# Designing a minibinder for a transposase zinc-ribbon protein

The target is a transposase zinc-ribbon domain-containing protein from Reyranella soli.

Target sequence: MEQELNRRTREALAMFADEVSAHRYLERVLWPDGVRCPRCRSGSRVRKLNGASTRAGTYKCYGCRKMFSLLHGTVMSSSHVPAHKWLQAIYLTDGGTRPMRPYHLHRILDVSFKTASSMMRRICEE

Starting binder: DREAERREARRRLRALLELVKPYLEAIAEEEGEPVSPRRARSILKRFARVLGLDNFDGYEEVLEELDAYTEERREARRRRLQ

The two are predicted to dock like this:
Amino acid sequence: MEQELNRRTREALAMFADEVSAHRYLERVLWPDGVRCPRCRSGSRVRKLNGASTRAGTYKCYGCRKMFSLLHGTVMSSSHVPAHKWLQAIYLTDGGTRPMRPYHLHRILDVSFKTASSMMRRICEE
Amino acid sequence: DREAERREARRRLRALLELVKPYLEAIAEEEGEPVSPRRARSILKRFARVLGLDNFDGYEEVLEELDAYTEERREARRRRLQ
Repeated sequence: MEQELNRRTREALAMFADEVSAHRYLERVLWPDGVRCPRCRSGSRVRKLNGASTRAGTYKCYGCRKMFSLLHGTVMSSSHVPAHKWLQAIYLTDGGTRPMRPYHLHRILDVSFKTASSMMRRICEE
Repeated sequence: DREAERREARRRLRALLELVKPYLEAIAEEEGEPVSPRRARSILKRFARVLGLDNFDGYEEVLEELDAYTEERREARRRRLQ
């Protein structure tokens, strides 16, 4: 029983182990036809920014001359928690036979208890 | 162009549905039975909320597609047991 619970937890953590994996997955969901500027909808004049001082998932539209983020319009855009931990949290808070609690979530994700509580509220808010 | 925006939103919601399906299968394997339609909808809604996809036209249509998926999985389980 403990191994089965740990298996699902391990699989969720592994699937979204780093920001690169998380962002690649999110790009497939949010931009199924390829990246497009949210303002002018151009796909051909958009470049991903890869500089060391640039946050992952940042793009520039050369048609509008403005930057935009993959995470724009998501709950994650207003959070300092990395996207991969958000995706892991969604999987971990699925309402199974033992509901996830902030006490356990903060330890699994290595975030503060306050942060885990805030994340769970935003995931389950209705 | 509002029609283009609706088409894009529908594509995103369907991409999200494909994201959720492997997770539903993992739950079913762990618990020994397919996820109920109510629970499956709840899971999809949580993803949609975090990703900012829960206010697009066609959202209910995707939920109905999810219902059909979960019912097919429940029927497949019944056939396998008998």

All structures and binding outcomes here are predictions from computed models, with nothing measured.

## Candidate 1: Leu19 and Glu30

Problem: What happens when the binder's first helix changes leucine 19 to isoleucine and glutamate 30 to threonine?

Solution: Predicted binding is about the same, so the starting design stays. Ile19 rests against target Tyr25 and Val29 just as leucine does, and position 30 only grazes the target in either form.

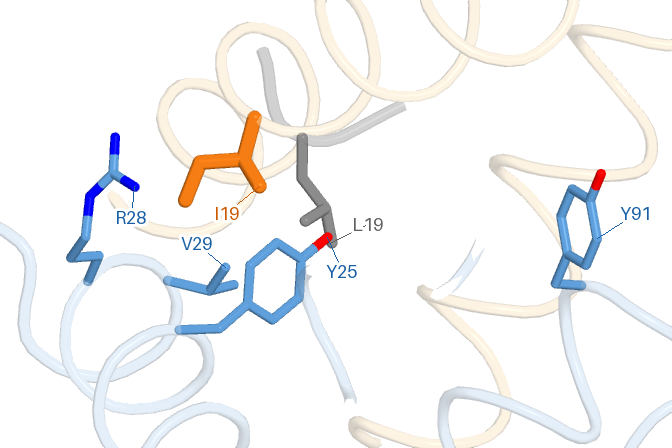
Leucine 19 to isoleucine near target Tyr25 and Val29, with the old side chain gray, the new one orange and target residues blue. Only one of the repeated predictions is pictured each time, with dashes for its possible hydrogen bonds; some don't hold up in repeat predictions, and the text doesn't count them.

## Candidate 2: Glu30 and Leu53

Problem: How does the binder fare with glutamate 30 to glutamine and, in a loop, leucine 53 to alanine?

Solution: The pair is predicted to impair binding and is dropped. Gln30 settles against target Glu11, but Ala53 loses leucine's light touch on target Val29. Binder Tyr23 also loses its hydrogen bond to target Asp94, though that happens without penalty in candidate 1.

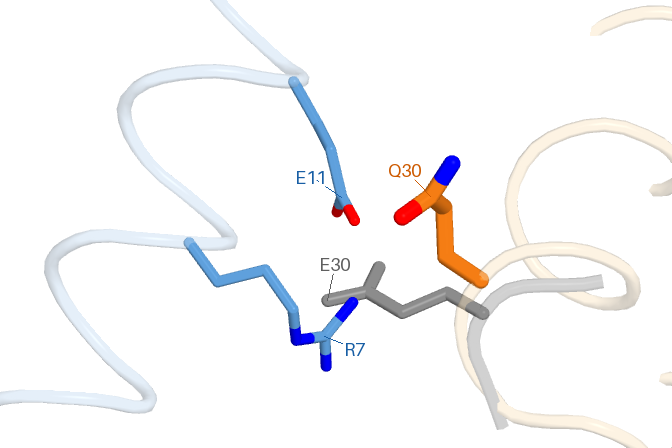
Glutamate 30 to glutamine near target Arg7 and Glu11, with the old binder laid onto the new pose.

## Candidate 3: Glu8 and Arg46

Problem: What follows from two charge reversals, glutamate 8 to lysine in the first helix and arginine 46 to glutamate in the second?

Solution: The result is a large predicted loss, with no reliable binding pose. In the starting design, Glu8 forms a salt bridge with target Arg41, while Arg46 hydrogen-bonds to the backbone of target Thr93 and lies against Ile123. Either reversal could be responsible.

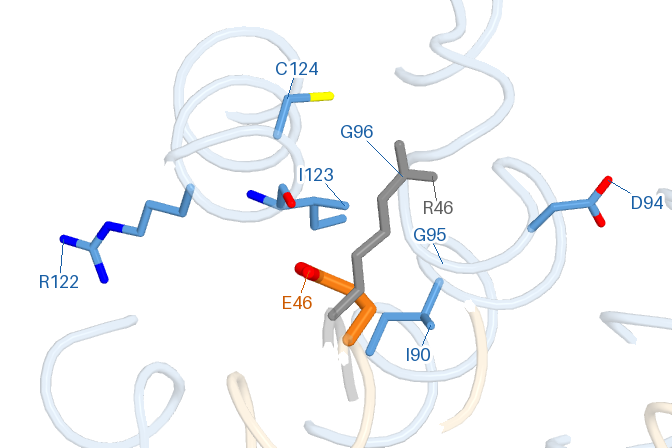
Arginine 46 to glutamate near target Asp94 and Ile123.

## Candidate 4: Arg49 and Leu51

Problem: What do arginine 49 to lysine and leucine 51 to alanine do in the second helix?

Solution: They are expected to hurt badly. Lys49 loses arginine's hydrogen bond to the backbone of target Ile123. Ala51 no longer brushes target Leu26, Val29 and Met76, which may leave a nonpolar patch underfilled.

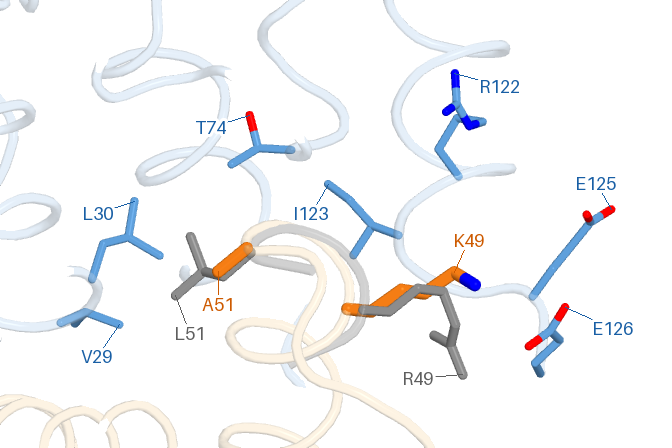
Arginine 49 to lysine and leucine 51 to alanine, with target Val29, Leu30, Ile123 and Glu125.

## Candidate 5: Arg12 and Ile43

Problem: What comes of arginine 12 to glutamine in the first helix and isoleucine 43 to methionine in the second?

Solution: This is a predicted gain, and both edits enter the best design so far. Gln12 keeps the hydrogen bond to target Leu30's backbone, so that bond needs no positive charge. Met43 leans on target Asp94 as isoleucine does. Binder Tyr23 trades hydrogen bonds for packing on target Met15 and Phe16. These contacts do not clearly explain the gain.

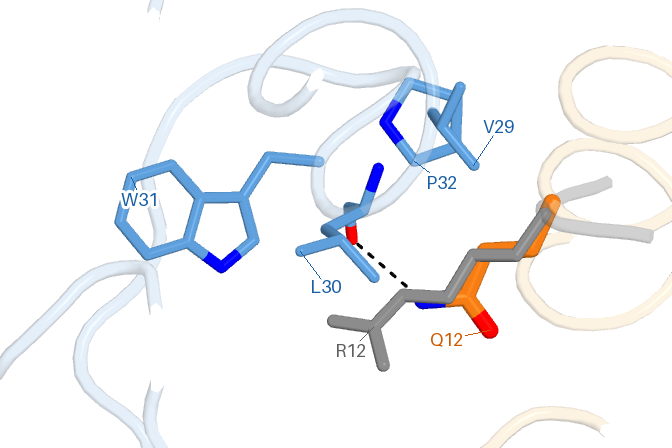
Arginine 12 to glutamine beside target Leu30 and Pro32.

## Candidate 6: Leu19 and Ala26

Problem: How does the first helix respond to leucine 19 to glutamate and alanine 26 to leucine?

Solution: The pair is predicted to improve binding and joins the best design so far. Glu19 gives up target Val29 but keeps Tyr25, adding a salt bridge with Arg28 and a backbone-mediated hydrogen bond with Tyr91. Leu26 reaches target Arg7, Arg8 and Glu11, whose side-chain stems offer nonpolar surface that alanine scarcely touches. Binder Glu31 also pairs with target Arg8. Both edits plausibly contribute.

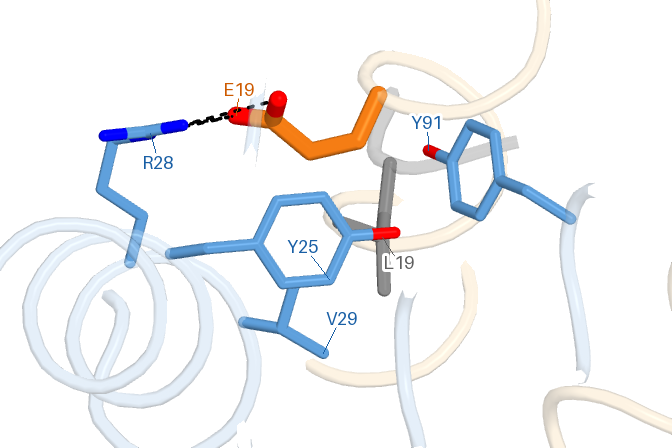
Leucine 19 to glutamate among target Tyr25, Arg28, Val29 and Tyr91.

## Candidate 7: Arg46 and Leu51

Problem: What is the effect of arginine 46 to isoleucine with leucine 51 to alanine, both in the second helix?

Solution: The calculation strongly disfavors them and finds no dependable pose. Isoleucine's side chain cannot supply the hydrogen bond to target Thr93, and alanine offers less nonpolar surface near target Leu26 and Met76. Their effects cannot be separated.

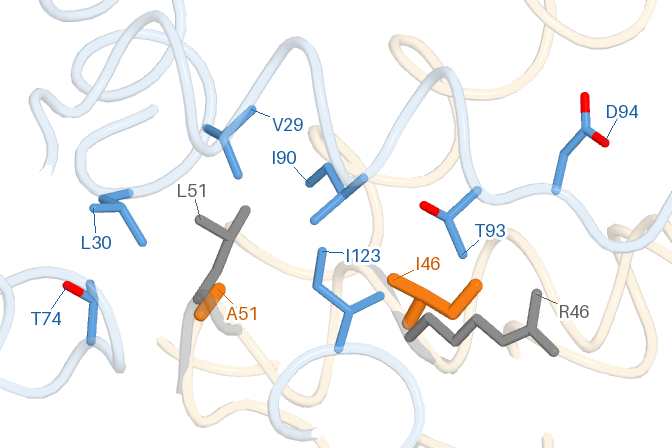
Arginine 46 to isoleucine and leucine 51 to alanine, laid onto the earlier pose near target Leu30, Thr93 and Ile123.

## Candidate 8: Arg39 and Val50

Problem: Where do arginine 39 to lysine and valine 50 to serine leave the second helix?

Solution: Predicted binding holds steady, and neither edit is kept. Lys39 loses the salt bridge with target Asp94 but also avoids the like charge of target Arg8. Ser50 lets go of target Ile123, yet retains Ile90 and the hydrogen bond to Val75, which joins two backbones and needs no particular side chain.

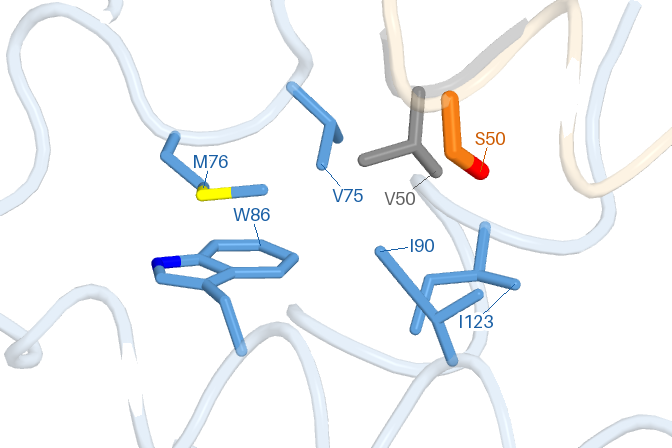
Valine 50 to serine near target Val75, Ile90 and Ile123.

## Candidate 9: Glu19 and Glu31

Problem: What if two first-helix acids shorten, glutamate 19 to aspartate and glutamate 31 to aspartate?

Solution: The calculation gives a loss. Asp19 still pairs with target Arg28 and adds a hydrogen bond to Tyr25, but Asp31 loses the salt bridge with target Arg8. Reach may matter, although candidate 8 loses that bridge without penalty. Aspartate is also less comfortable in helices.

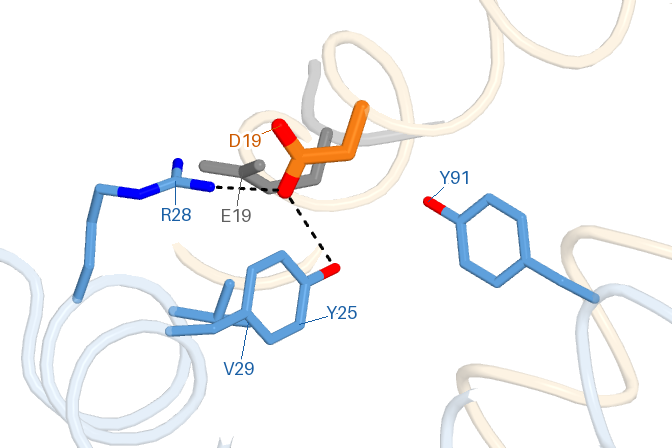
Glutamate 19 to aspartate beside target Tyr25 and Arg28.

## Candidate 10: Glu31 and Arg46

Problem: How do glutamate 31 to histidine in the first helix and arginine 46 to phenylalanine in the second perform?

Solution: They are predicted to impair binding severely, leaving no trustworthy pose. The edits remove the acid facing target Arg8 and the hydrogen-bond donor facing target Thr93. Acidic, aliphatic and aromatic replacements for Arg46 now share this result, suggesting that arginine matters, though each comes with a second edit.

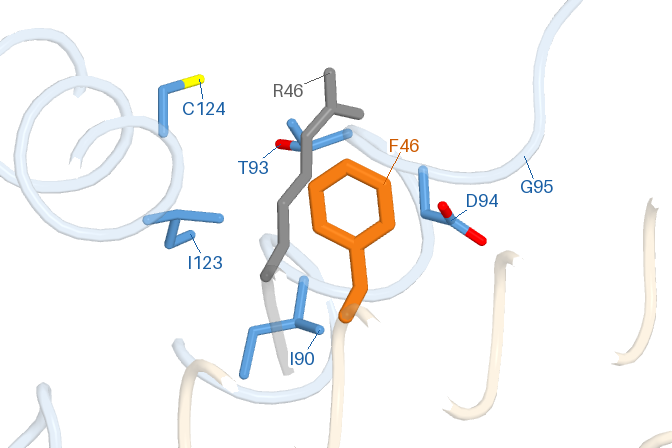
Arginine 46 to phenylalanine near target Thr93 and Ile123.

## Candidate 11: Gln12 and Glu30

Problem: What do glutamine 12 to aspartate and glutamate 30 to lysine bring to the first helix?

Solution: They bring a large predicted loss. Asp12 loses contact with target Pro32 and the bond to Leu30's backbone, probably because it cannot donate a hydrogen bond as arginine and glutamine can. Glu30 pairs with target Arg8 in the best design so far, and lysine forfeits that bridge, lying against Glu11 instead.

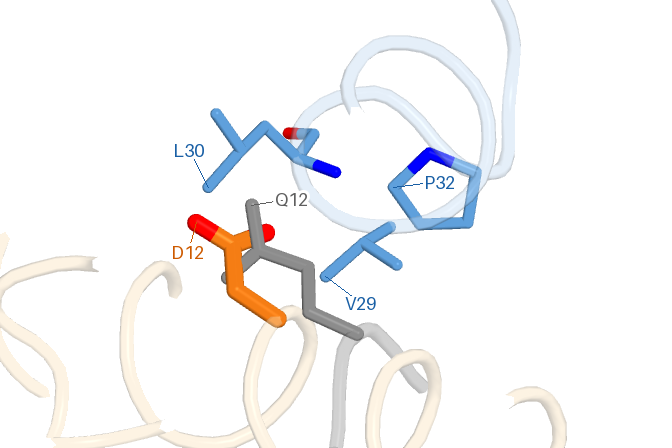
Glutamine 12 to aspartate beside target Leu30 and Pro32.

## Candidate 12: Arg49 and Gly52

Problem: What happens with arginine 49 to tyrosine in the second helix and glycine 52 to phenylalanine in the following loop?

Solution: The pair is expected to hurt. Tyr49 loses arginine's hydrogen bonds to the backbones of target Ile123 and Glu125. Phe52 merely skims target Gly73, as glycine does, so its ring adds no steady packing and may strain the loop.

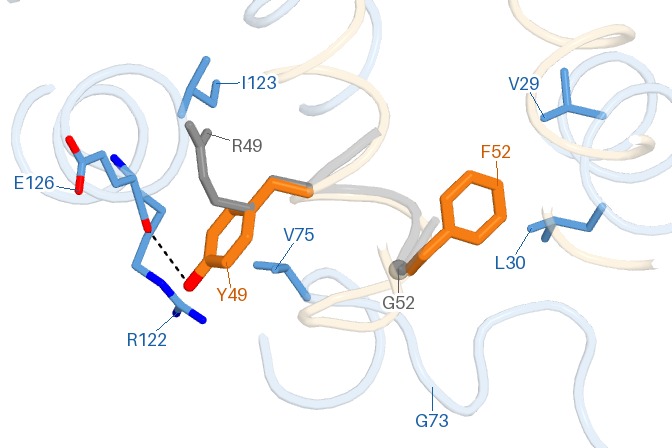
Arginine 49 to tyrosine and glycine 52 to phenylalanine, with target Gly73, Arg122 and Ile123.

## Candidate 13: Leu16 and Leu53

Problem: How do leucine 16 to methionine in the first helix and leucine 53 to isoleucine in the loop compare?

Solution: They are disfavored by the calculation. Met16 keeps the contact with target Val29, while Ile53 loosens leucine's hold on target Leu30, even as binder Leu51 moves closer to it. Shape may matter here, since all these side chains are nonpolar.

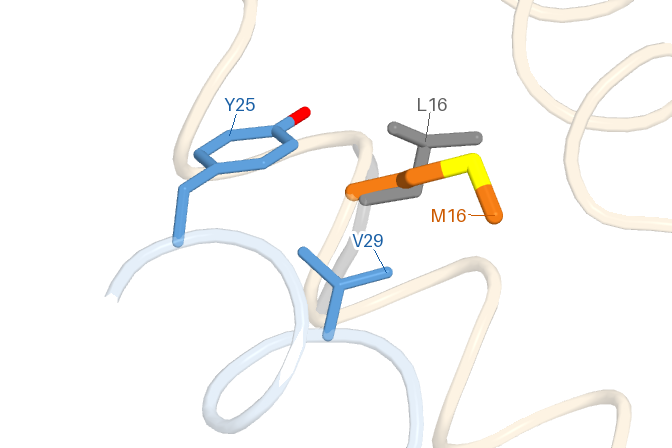
Leucine 16 to methionine near target Tyr25 and Val29.

## Candidate 14: Tyr23 and Leu51

Problem: What results from tyrosine 23 to glutamate in the first helix and leucine 51 to tyrosine in the second?

Solution: Predicted binding falls sharply. Glu23 loses tyrosine's hydrogen bond to the backbone of target Tyr91. Tyr51 presses on target Leu26, Val29, Leu30, Met76 and Leu87, but the binder's first helix loses contacts with target Tyr25, Pro32 and Asp33. The larger ring may be wedging that helix away.

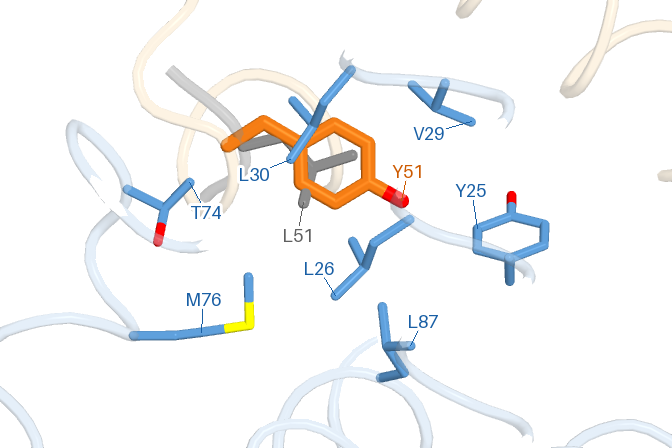
Leucine 51 to tyrosine among target Leu26, Val29, Leu30, Met76 and Leu87.

## Candidate 15: Tyr23 and Arg49

Problem: What about tyrosine 23 to isoleucine in the first helix and arginine 49 to lysine in the second?

Solution: The prediction is essentially unchanged, and neither edit is adopted. Ile23 packs against target Met15 and Tyr91 without a hydrogen bond, while Lys49 keeps the bond to target Glu125's backbone. This tolerance points toward position 51 in candidates 4 and 14, though it does not prove the case.

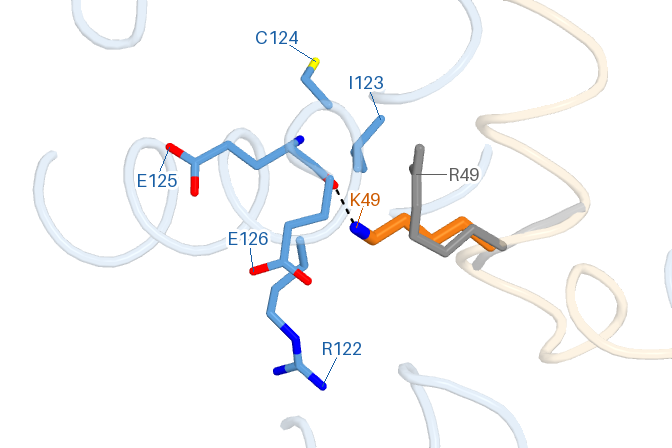
Arginine 49 to lysine near target Arg122, Ile123 and Glu125.

## Candidate 16: Glu19 and Glu30

Problem: How does the first helix do with glutamate 19 to glycine and glutamate 30 to leucine?

Solution: The edits are predicted to impair binding. The salt bridges to target Arg28 and Arg8 both disappear, although Leu30 still touches Arg8 and Gly19's backbone bonds to target Tyr25. Lost charge pairing is a likely cause, and glycine may also weaken the helix.

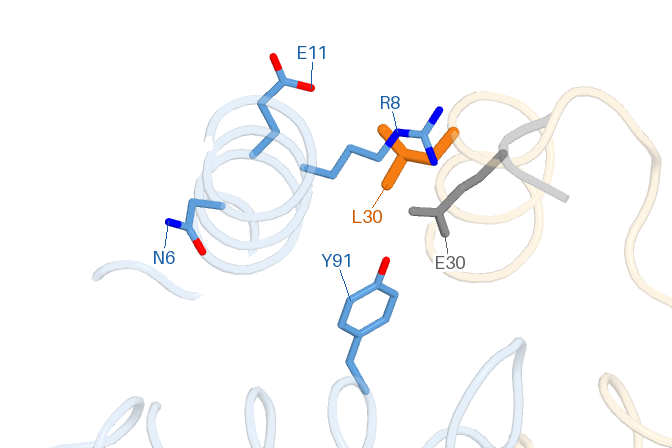
Glutamate 30 to leucine near target Arg8 and Glu11.

## Candidate 17: Val20 and Arg39

Problem: What follows from valine 20 to tryptophan in the first helix and arginine 39 to valine in the second?

Solution: The calculation shows no clear preference, so the best design so far stands. Trp20 firms up a faint contact with target Tyr91, while Val39 has no lasting target contact. As in candidate 8, the bridge from position 39 to target Asp94 looks dispensable.

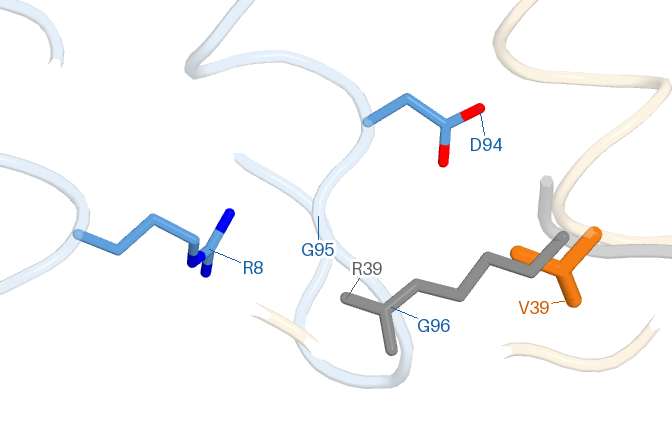
Arginine 39 to valine near target Arg8 and Asp94.

## Candidate 18: Glu29 and Val50

Problem: What is the outcome of glutamate 29 to tyrosine in the first helix and valine 50 to leucine in the second?

Solution: The pair is expected to hurt substantially. Tyr29 replaces a salt bridge to target Arg7 with a hydrogen bond. Leu50 keeps the backbone bond to target Val75 and reaches Met76 and Trp86, but leaves Ile123. Since serine is tolerated here, crowding is one possible cause, and the lost charge pair is another.

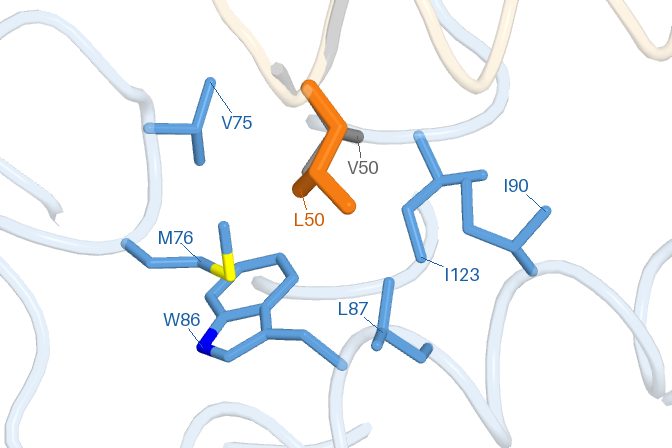
Valine 50 to leucine among target Val75, Met76, Trp86 and Ile90.

## What this target wants

The best design overall is candidate 6, with a large predicted gain over the start and a confidently modeled interface. It carries arginine 12 to glutamine, leucine 19 to glutamate, alanine 26 to leucine and isoleucine 43 to methionine.

Final binder: DREAERREARRQLRALLEEVKPYLELIAEEEGEPVSPRRARSMLKRFARVLGLDNFDGYEEVLEELDAYTEERREARRRRLQ

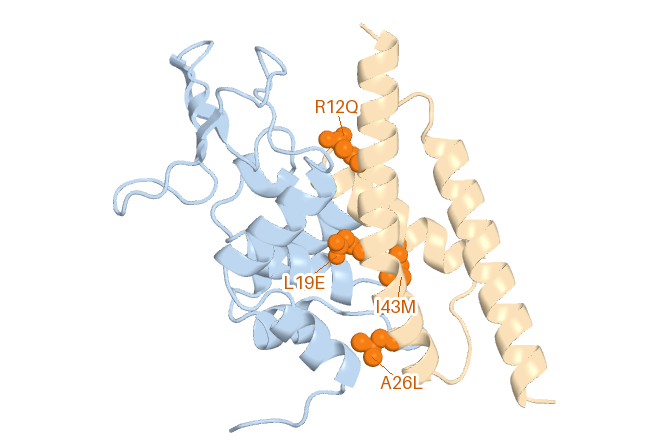
The final complex, with the target pale blue, the binder pale orange and side chains that differ from the start as orange spheres.

Because every candidate pairs two edits, these preferences are inferences. On the binder's first helix, the predictions favor a hydrogen-bond donor at 12 for target Leu30's backbone, glutamate at 19 for target Arg28, and leucine at 26 against target Arg7, Arg8 and Glu11. They also favor keeping glutamates at 29 to 31, facing target Arg7 and Arg8. Position 23 accepts tyrosine or isoleucine against target Tyr91.

On the second helix and its loop, the predictions favor Arg46 for target Thr93's backbone, arginine or lysine at 49 for target Glu125, a small side chain at 50 beside target Val75, and leucines at 51 and 53 near target Leu30. Binder Phe47 lies against target Ile90 and Tyr91 but is untested, while position 39 looks forgiving.

The calculations disfavor candidates that replace Arg46, shrink or enlarge Leu51, add bulk at 50, or put aspartate at 12 or lysine at 30.